# Side-chain edits in an antibody Fv modelled against a Ralstonia sulfur transfer protein

The starting design was an antibody Fv whose heavy chain (HC) and light chain (LC) met the target, a Ralstonia sulfur transfer protein, through their CDR loops. Nothing described here was made or assayed; all structures and binding effects were computed.

Target sequence: MARTLRRARIARTCFAMTLNVTLNDLSLALPAGSTLADAIAFVTTTAAPQLQIAPPFAASVNGDFVPKARHAQHALRSGDRIALVQPVVGG

Starting design: VH: QVQLVESGGNVVQPGRSLRLSCTASGFTFSYSDFHWVRQAPDKGLEWVAIILTMFGVEFYADSVKGRFTISRDNSKDTLYLQMNSLRAEDTAVYYCAKDQEEGYSYAYMDVWGQGTTVTVSS VL: DIQMTQSPSTLSASVGDRVTITCRASQSIDDFLAWYQQKPGKAPKLLIYKASTLQSGVPSRFSGSGSGTEFTLTISGLQPDDFATYYCQQTSTSFTFGQGTKVEIK

Modelled complex:
Amino acid sequence: MARTLRRARIARTCFAMTLNVTLNDLSLALPAGSTLADAIAFVTTTAAPQLQIAPPFAASVNGDFVPKARHAQHALRSGDRIALVQPVVGG
Amino acid sequence: QVQLVESGGNVVQPGRSLRLSCTASGFTFSYSDFHWVRQAPDKGLEWVAIILTMFGVEFYADSVKGRFTISRDNSKDTLYLQMNSLRAEDTAVYYCAKDQEEGYSYAYMDVWGQGTTVTVSS
Amino acid sequence: DIQMTQSPSTLSASVGDRVTITCRASQSIDDFLAWYQQKPGKAPKLLIYKASTLQSGVPSRFSGSGSGTEFTLTISGLQPDDFATYYCQQTSTSFTFGQGTKVEIK
Repeated sequence: MARTLRRARIARTCFAMTLNVTLNDLSLALPAGSTLADAIAFVTTTAAPQLQIAPPFAASVNGDFVPKARHAQHALRSGDRIALVQPVVGG
Repeated sequence: QVQLVESGGNVVQPGRSLRLSCTASGFTFSYSDFHWVRQAPDKGLEWVAIILTMFGVEFYADSVKGRFTISRDNSKDTLYLQMNSLRAEDTAVYYCAKDQEEGYSYAYMDVWGQGTTVTVSS
Repeated sequence: DIQMTQSPSTLSASVGDRVTITCRASQSIDDFLAWYQQKPGKAPKLLIYKASTLQSGVPSRFSGSGSGTEFTLTISGLQPDDFATYYCQQTSTSFTFGQGTKVEIK
């Protein structure tokens, strides 16, 4: 059963500016300068099970597909909407 | 030999629908990702759509979003492009193309079909 | 979308010439760029990916360079088979092509 993780927010408090993005209905606060790869790493390595999303997956930002090779170079902006999609079963 | 062959191009009026097919051979179709790319007469190339086979998701150029649907049938090794609400600016040669990498799309298209022609005229 | 602008639009050259085609992106695309060759009535052929990596089977007289917003395709020692139209494509997102550069025999 897929679960919507709305309102989950992990604050990374510091003196630097932060970015506020969504990832599959999950609200994230990330350091300024974060990339798509950074957001993905956060949700794939967190100790909080309800936030973990297991690879492999396809990624898009604001409805635009971002190839895996580009994830580390794709700069995020506040308000970005990230979608991760896992493989289909039985395909 | 690795091959892609498009079919289904035709002359149609604006507002009509058309379905293109692309049949693959010489490689494992179910492991590959595919694109549609079009070229209007005497114009350049325009990327249209990608289908990510492993994930069952599709992405589209803004110019066709909501009107075109890319899909596949693994039992027939065939890729499709359903084109609805056709417009004069959709007139083009349509190519199907294989993504270079299996399992990870990089959007480098290393195998192309020879194209099928769609003409939308009023 | 990221706009790709090629120059020149048309180029006249002789066999043996060194030909340079440029491609400029409206924003940084790092090295996520491909070059394609297309002859009349034929499908495009991938020449170069990741800005500078030569596709298997492509002659070494083709080379690509650049990163960020400015890229070049160079043909060293132009051959009769090289008279064609060349397209760049950004592969960062939405995968837009340049408008093409036609290389004609002088």

Numbering is sequential along each chain, and residues without an HC or LC label belong to the target. Its loop residue F65 lay against HC I50, L52, F59 and S105 and LC F95. CDR-H2 also reached the stretch from V85 to V88, while CDR-H3, CDR-L1 and CDR-L3 met the helical residues K68, A69, R70 and Q73. Each round edited the current lead, initially this design, and was compared with it.

## 1. LC F95Y

The first edit was F to Y at position 95 of the LC, a CDR-L3 residue resting on target F65 and P67. Computed binding went down sharply, and the variant could not be docked reliably. The added hydroxyl may have lacked room or a partner in this nonpolar spot.

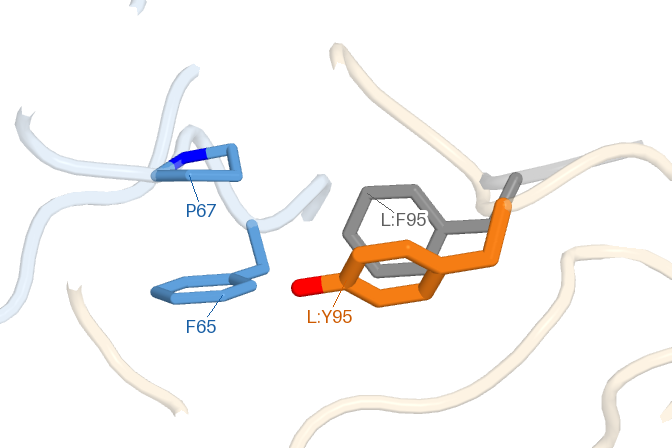
LC F95Y is shown beside target F65 and P67, with the old side chain gray, the new one orange and target residues blue. Throughout, dashed lines are the polar contacts of just the one model drawn; some don't hold up in repeat predictions, and the text doesn't count them.

## 2. HC F59L and LC D30L

This round combined F to L at position 59 of the HC with D to L at position 30 of the LC. HC F59, in CDR-H2, had leaned on target S60 and F65; LC D30, in CDR-L1, had formed a salt bridge with R70 and touched Q73. The variant was predicted to bind far worse, and its placement was uncertain. Losing the ring, the charge or both could have been responsible.

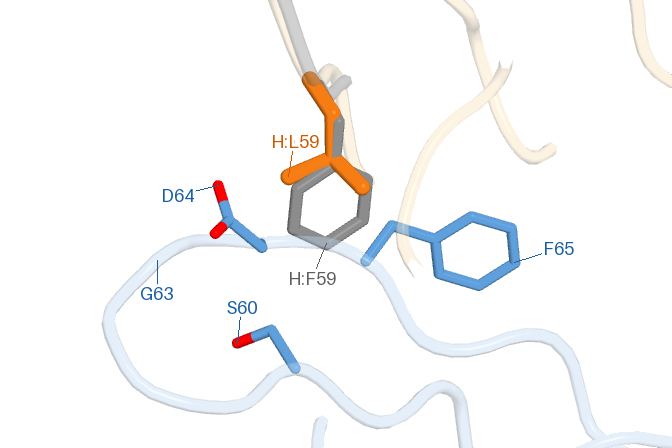
HC F59L is overlaid on the earlier design's pose, near target S60, G63, D64 and F65.

## 3. HC Y104S

In CDR-H3, Y to S at position 104 removed a ring that lay against target K68. The edit was predicted to be neutral. The serine touched F65 instead, and HC S105 gained a backbone hydrogen bond with A69. The ring appeared dispensable, and the starting design remained the current lead.

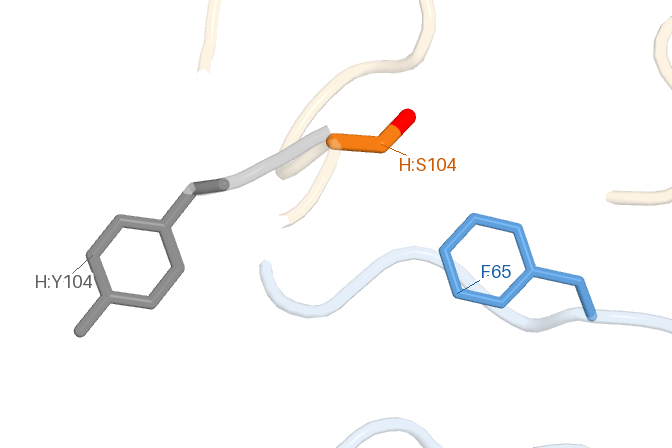
HC Y104S is shown by target F65, with the old binder overlaid on the new pose.

## 4. HC L52F

The edit L to F at position 52 of the HC enlarged a CDR-H2 side chain touching target F65. The result was expected to be a weaker binder, and no dependable binding mode emerged. A rigid ring may have fitted poorly among the residues already surrounding F65.

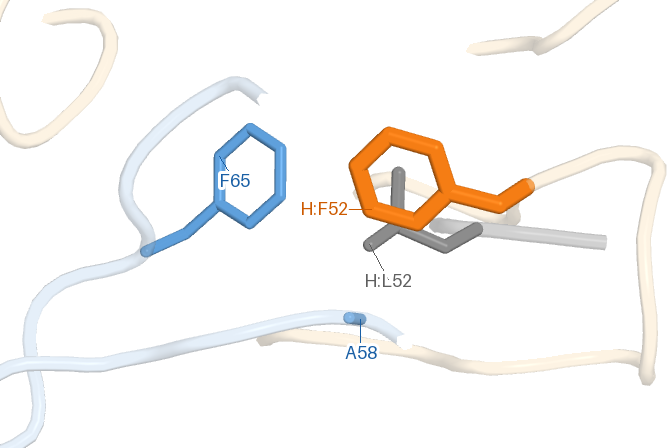
HC L52F is shown near target A58 and F65.

## 5. LC F95N

The LC ring covering target F65 and P67 was replaced by a small amide, F to N at position 95. This was predicted to be strongly deleterious, again without a trustworthy pose. Together with round 1, the result suggested that the site favored a wholly nonpolar side chain of about phenylalanine's size.

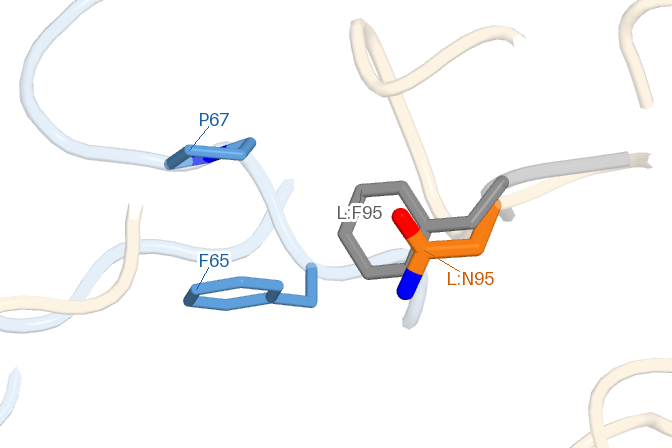
LC F95N is shown with target F65 and P67.

## 6. HC G56N

In CDR-H2, G to N at position 56 added a side chain where glycine only grazed target V88. Computed binding stayed about level. The asparagine settled against V88 and HC Y104 reached P56, but these contacts apparently added little, and the edit was not kept.

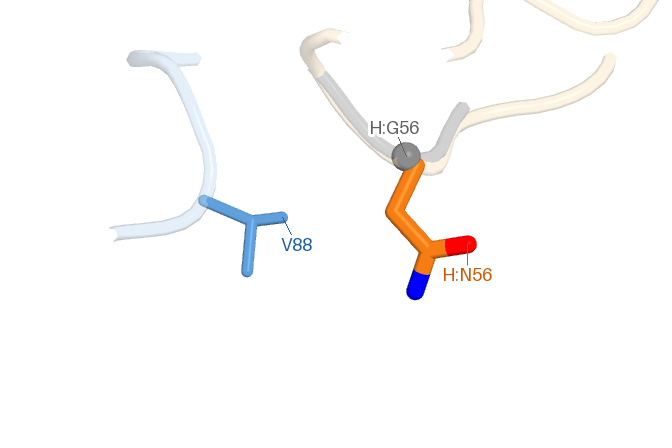
HC G56N is shown next to target V88.

## 7. HC A107V

The edit A to V at position 107 of the HC altered a CDR-H3 residue with no consistent target contact. Computed binding went up substantially, and the variant became the current lead.

The valine packed against target P67, and HC S105 gained a backbone hydrogen bond with A69. That bond had also appeared in round 3 without benefit, so the likelier explanation was that the branched side chain filled a gap beside the proline ring.

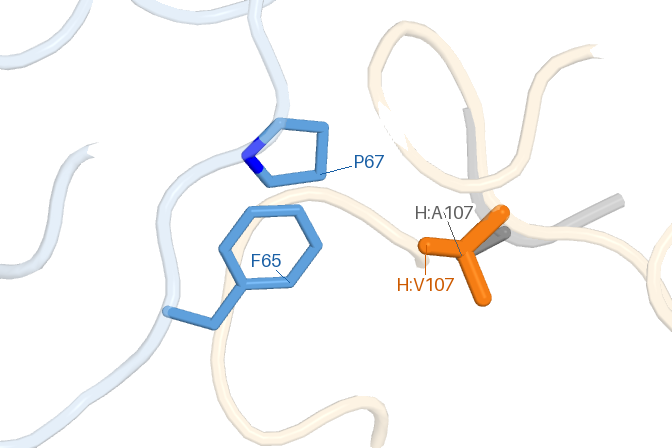
HC A107V is shown with target F65 and P67.

## 8. LC S94K

In CDR-L3, S to K at position 94 replaced a serine that only brushed target D64 and F65. The variant was predicted to bind better and took over as the current lead, carrying HC V107 with it.

The lysine lay along D64 and formed a salt bridge with it. A like-charge approach between LC D1 and D64 disappeared, and HC Y104 gained contact with P56. Better charge matching around D64 probably explained the gain.

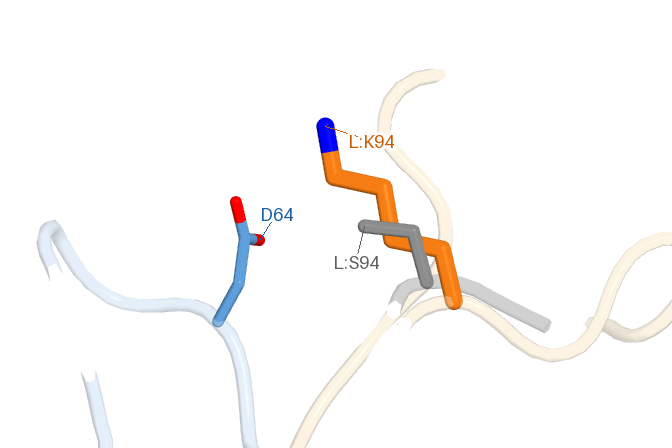
LC S94K is shown beside target D64.

## 9. LC S92W

The edit S to W at position 92 of the LC replaced a CDR-L3 serine that touched and hydrogen-bonded to target R70. It proved inferior by the score. The tryptophan contacted R70 and Q73 and bonded to R70 through its backbone, but HC I50 lost touch with F65. The bulky ring may have shifted the Fv at the expense of central packing.

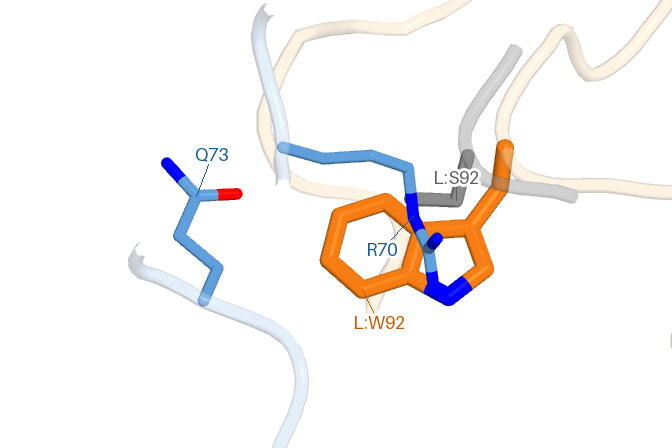
LC S92W is shown with target R70 and Q73.

## 10. HC Y106S

In CDR-H3, Y to S at position 106 removed a ring resting on target A69. Predicted binding was essentially unchanged, and the edit was not retained.

The serine's backbone bonded to R70, and HC S105 gained packing on F65. Hydrogen bonds from HC Y104, HC S105 and LC T93 to the target backbone were lost. The contacts did not make clear why this rearrangement cost so little.

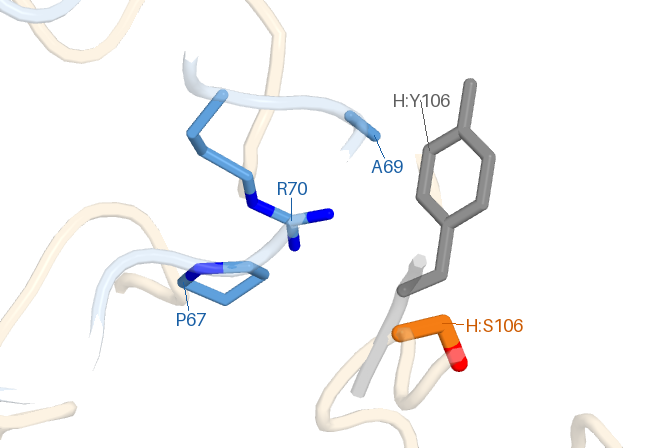
HC Y106S is shown near target P67, A69 and R70.

## 11. HC S105E and LC F32M

This round paired S to E at position 105 of the HC with F to M at position 32 of the LC. HC S105 had made a backbone hydrogen bond with target A69, and LC F32, in CDR-L1, had covered A69 and R70. The pair was predicted to be beneficial, and both edits entered the current lead.

The glutamate kept the backbone bond and packed against K68, although no salt bridge was seen. The methionine retained the old contacts and also reached P67, while LC S92 lost its hydrogen bond to R70. An acid near K68 or a flexible side chain over P67 could have helped, but neither edit was tested alone.

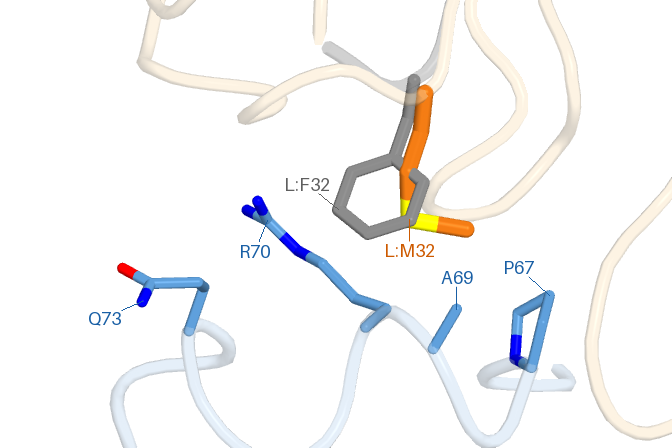
LC F32M is shown with target P67, A69, R70 and Q73.

## 12. HC Y31E and HC G56N

The HC received Y to E at position 31, a CDR-H1 site without stable target contact, and G to N at position 56, at the edge of target V88. The variant was about equal by the score and was set aside. HC E31 stayed clear of the target, HC N56 again met V88, and HC V57 lost contact with V85. Both edited sites appeared peripheral.

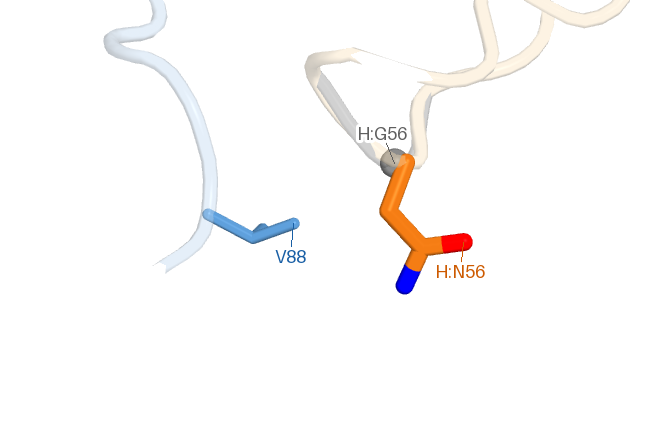
HC G56N is shown against target V88.

## 13. HC F59N

The edit F to N at position 59 of the HC replaced a ring that by now spanned target S60, G63, D64 and F65. Computed binding went down.

The asparagine still touched D64 and F65, and hydrogen-bonded to D64 and the backbone of G63 and F65. LC S92 and T93 gained interactions with R70, while the bonds from LC S28 to R70 and LC T93 to F65 were lost. The new polar bonds, which must compete with water, probably could not replace the ring's broad packing.

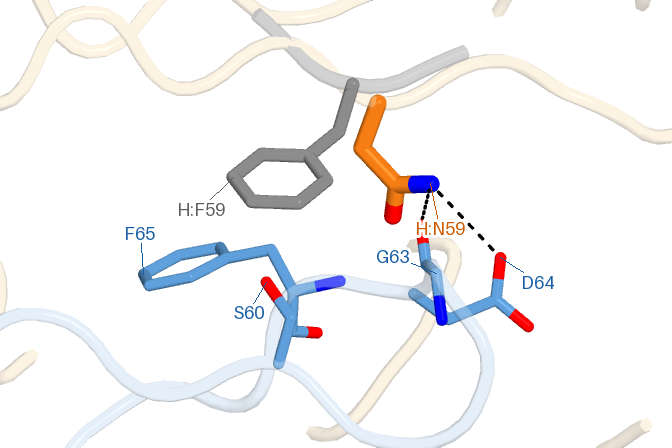
HC F59N is shown with target S60, G63, D64 and F65.

## 14. HC M54I and HC F59Y

Two CDR-H2 edits were combined, M to I at position 54 and F to Y at position 59. HC M54 had rested on target P87 and shared a backbone hydrogen bond with V88, while HC F59 had covered S60 and G63 through F65. The variant was expected to be a much weaker binder and found no reliable pose. Branching at the first site or a hydroxyl at the second may have disturbed the fit; their effects could not be separated.

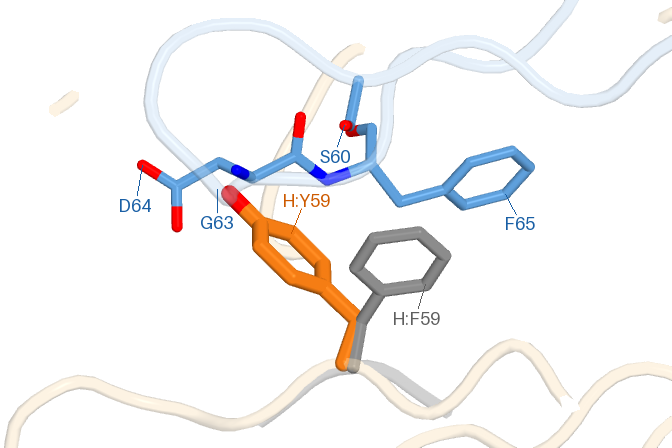
HC F59Y is superposed on the earlier design's pose, near target S60, G63, D64 and F65.

## 15. HC Y104I

The edit Y to I at position 104 of the HC replaced a residue that now touched target P56 and K68 and was linked to K68 backbone to backbone. The predicted effect was neutral, leaving the current lead in place. The isoleucine packed on A58 and F65 instead and kept the backbone bond, which needs no particular side chain.

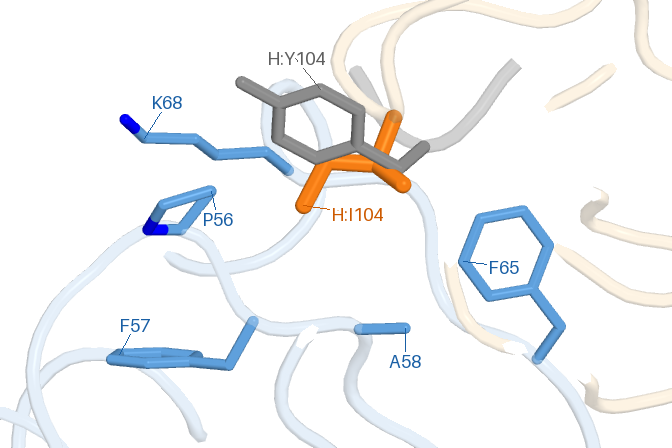
HC Y104I is shown among target P56, F57, A58, F65 and K68.

## 16. HC L52Y and HC E105I

This round joined L to Y at position 52 with E to I at position 105, both in the HC. The leucine had contacted target F65, and the glutamate had lain against K68 with a backbone bond to A69. The variant was predicted to bind far worse.

Both new residues kept those contacts, but HC I50 came away from F65. Crowding by an aromatic at position 52 would agree with round 4, although losing the acid near K68 may also have contributed.

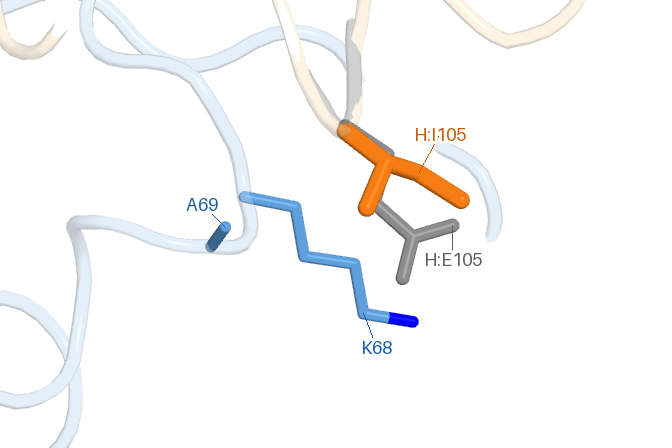
HC E105I is shown with target K68 and A69.

## 17. HC Y104V

The edit V for the HC tyrosine beside target P56 and K68, Y to V at position 104, introduced a small branched side chain. Computed binding held roughly steady, and the edit was not adopted. The valine touched F65 and preserved the backbone bond with K68. As with serine and isoleucine, side-chain identity seemed to matter little here.

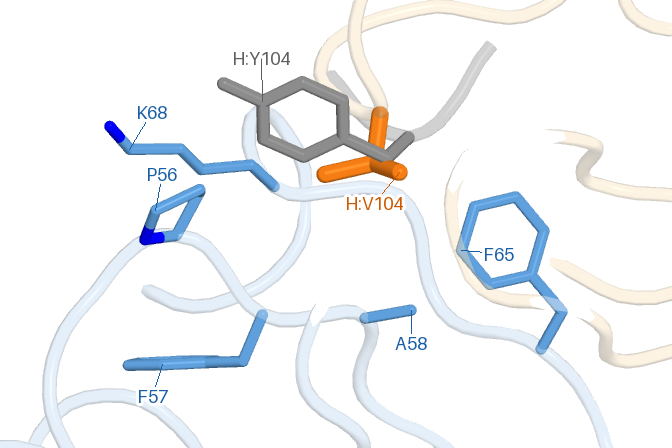
HC Y104V is shown among target P56, F57, A58, F65 and K68.

## Final design and target preferences

The best design was that of round 11, carrying HC S105E, HC A107V, LC F32M and LC S94K. It had a confidently modelled interface and was predicted to bind far better than the starting design.

Final design: VH: QVQLVESGGNVVQPGRSLRLSCTASGFTFSYSDFHWVRQAPDKGLEWVAIILTMFGVEFYADSVKGRFTISRDNSKDTLYLQMNSLRAEDTAVYYCAKDQEEGYEYVYMDVWGQGTTVTVSS VL: DIQMTQSPSTLSASVGDRVTITCRASQSIDDMLAWYQQKPGKAPKLLIYKASTLQSGVPSRFSGSGSGTEFTLTISGLQPDDFATYYCQQTSTKFTFGQGTKVEIK

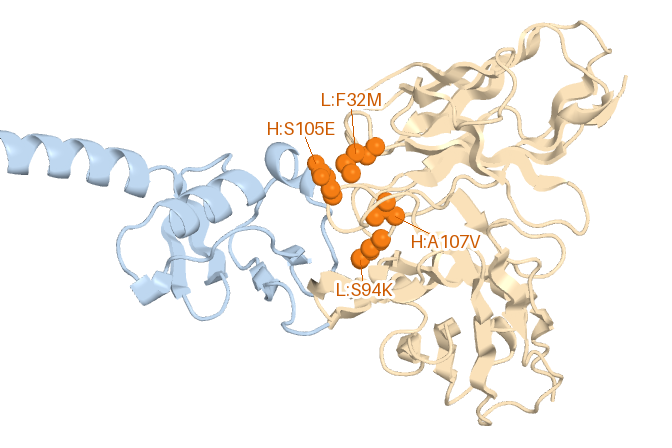
The whole final complex is shown with the target pale blue, the binder pale orange and side chains that differ from the start as orange spheres.

The predictions favored close nonpolar packing around target F65 and P67: phenylalanine at LC 95 and HC 59, leucine at HC 52 beside HC I50, and valine at HC 107. They also favored a positive charge at LC 94, facing D64. Glutamate at HC 105 and methionine at LC 32 were supported only as a pair. HC M54 and F55 anchored the region around P87 in the model, but neither was varied alone.

HC 104 tolerated varied side chains, and the edits at HC 31, 56 and 106 made little predicted difference. The predictions argued against polar replacements for the phenylalanines flanking F65, aromatic bulk at HC 52 and tryptophan at LC 92, even where a replacement made new contacts.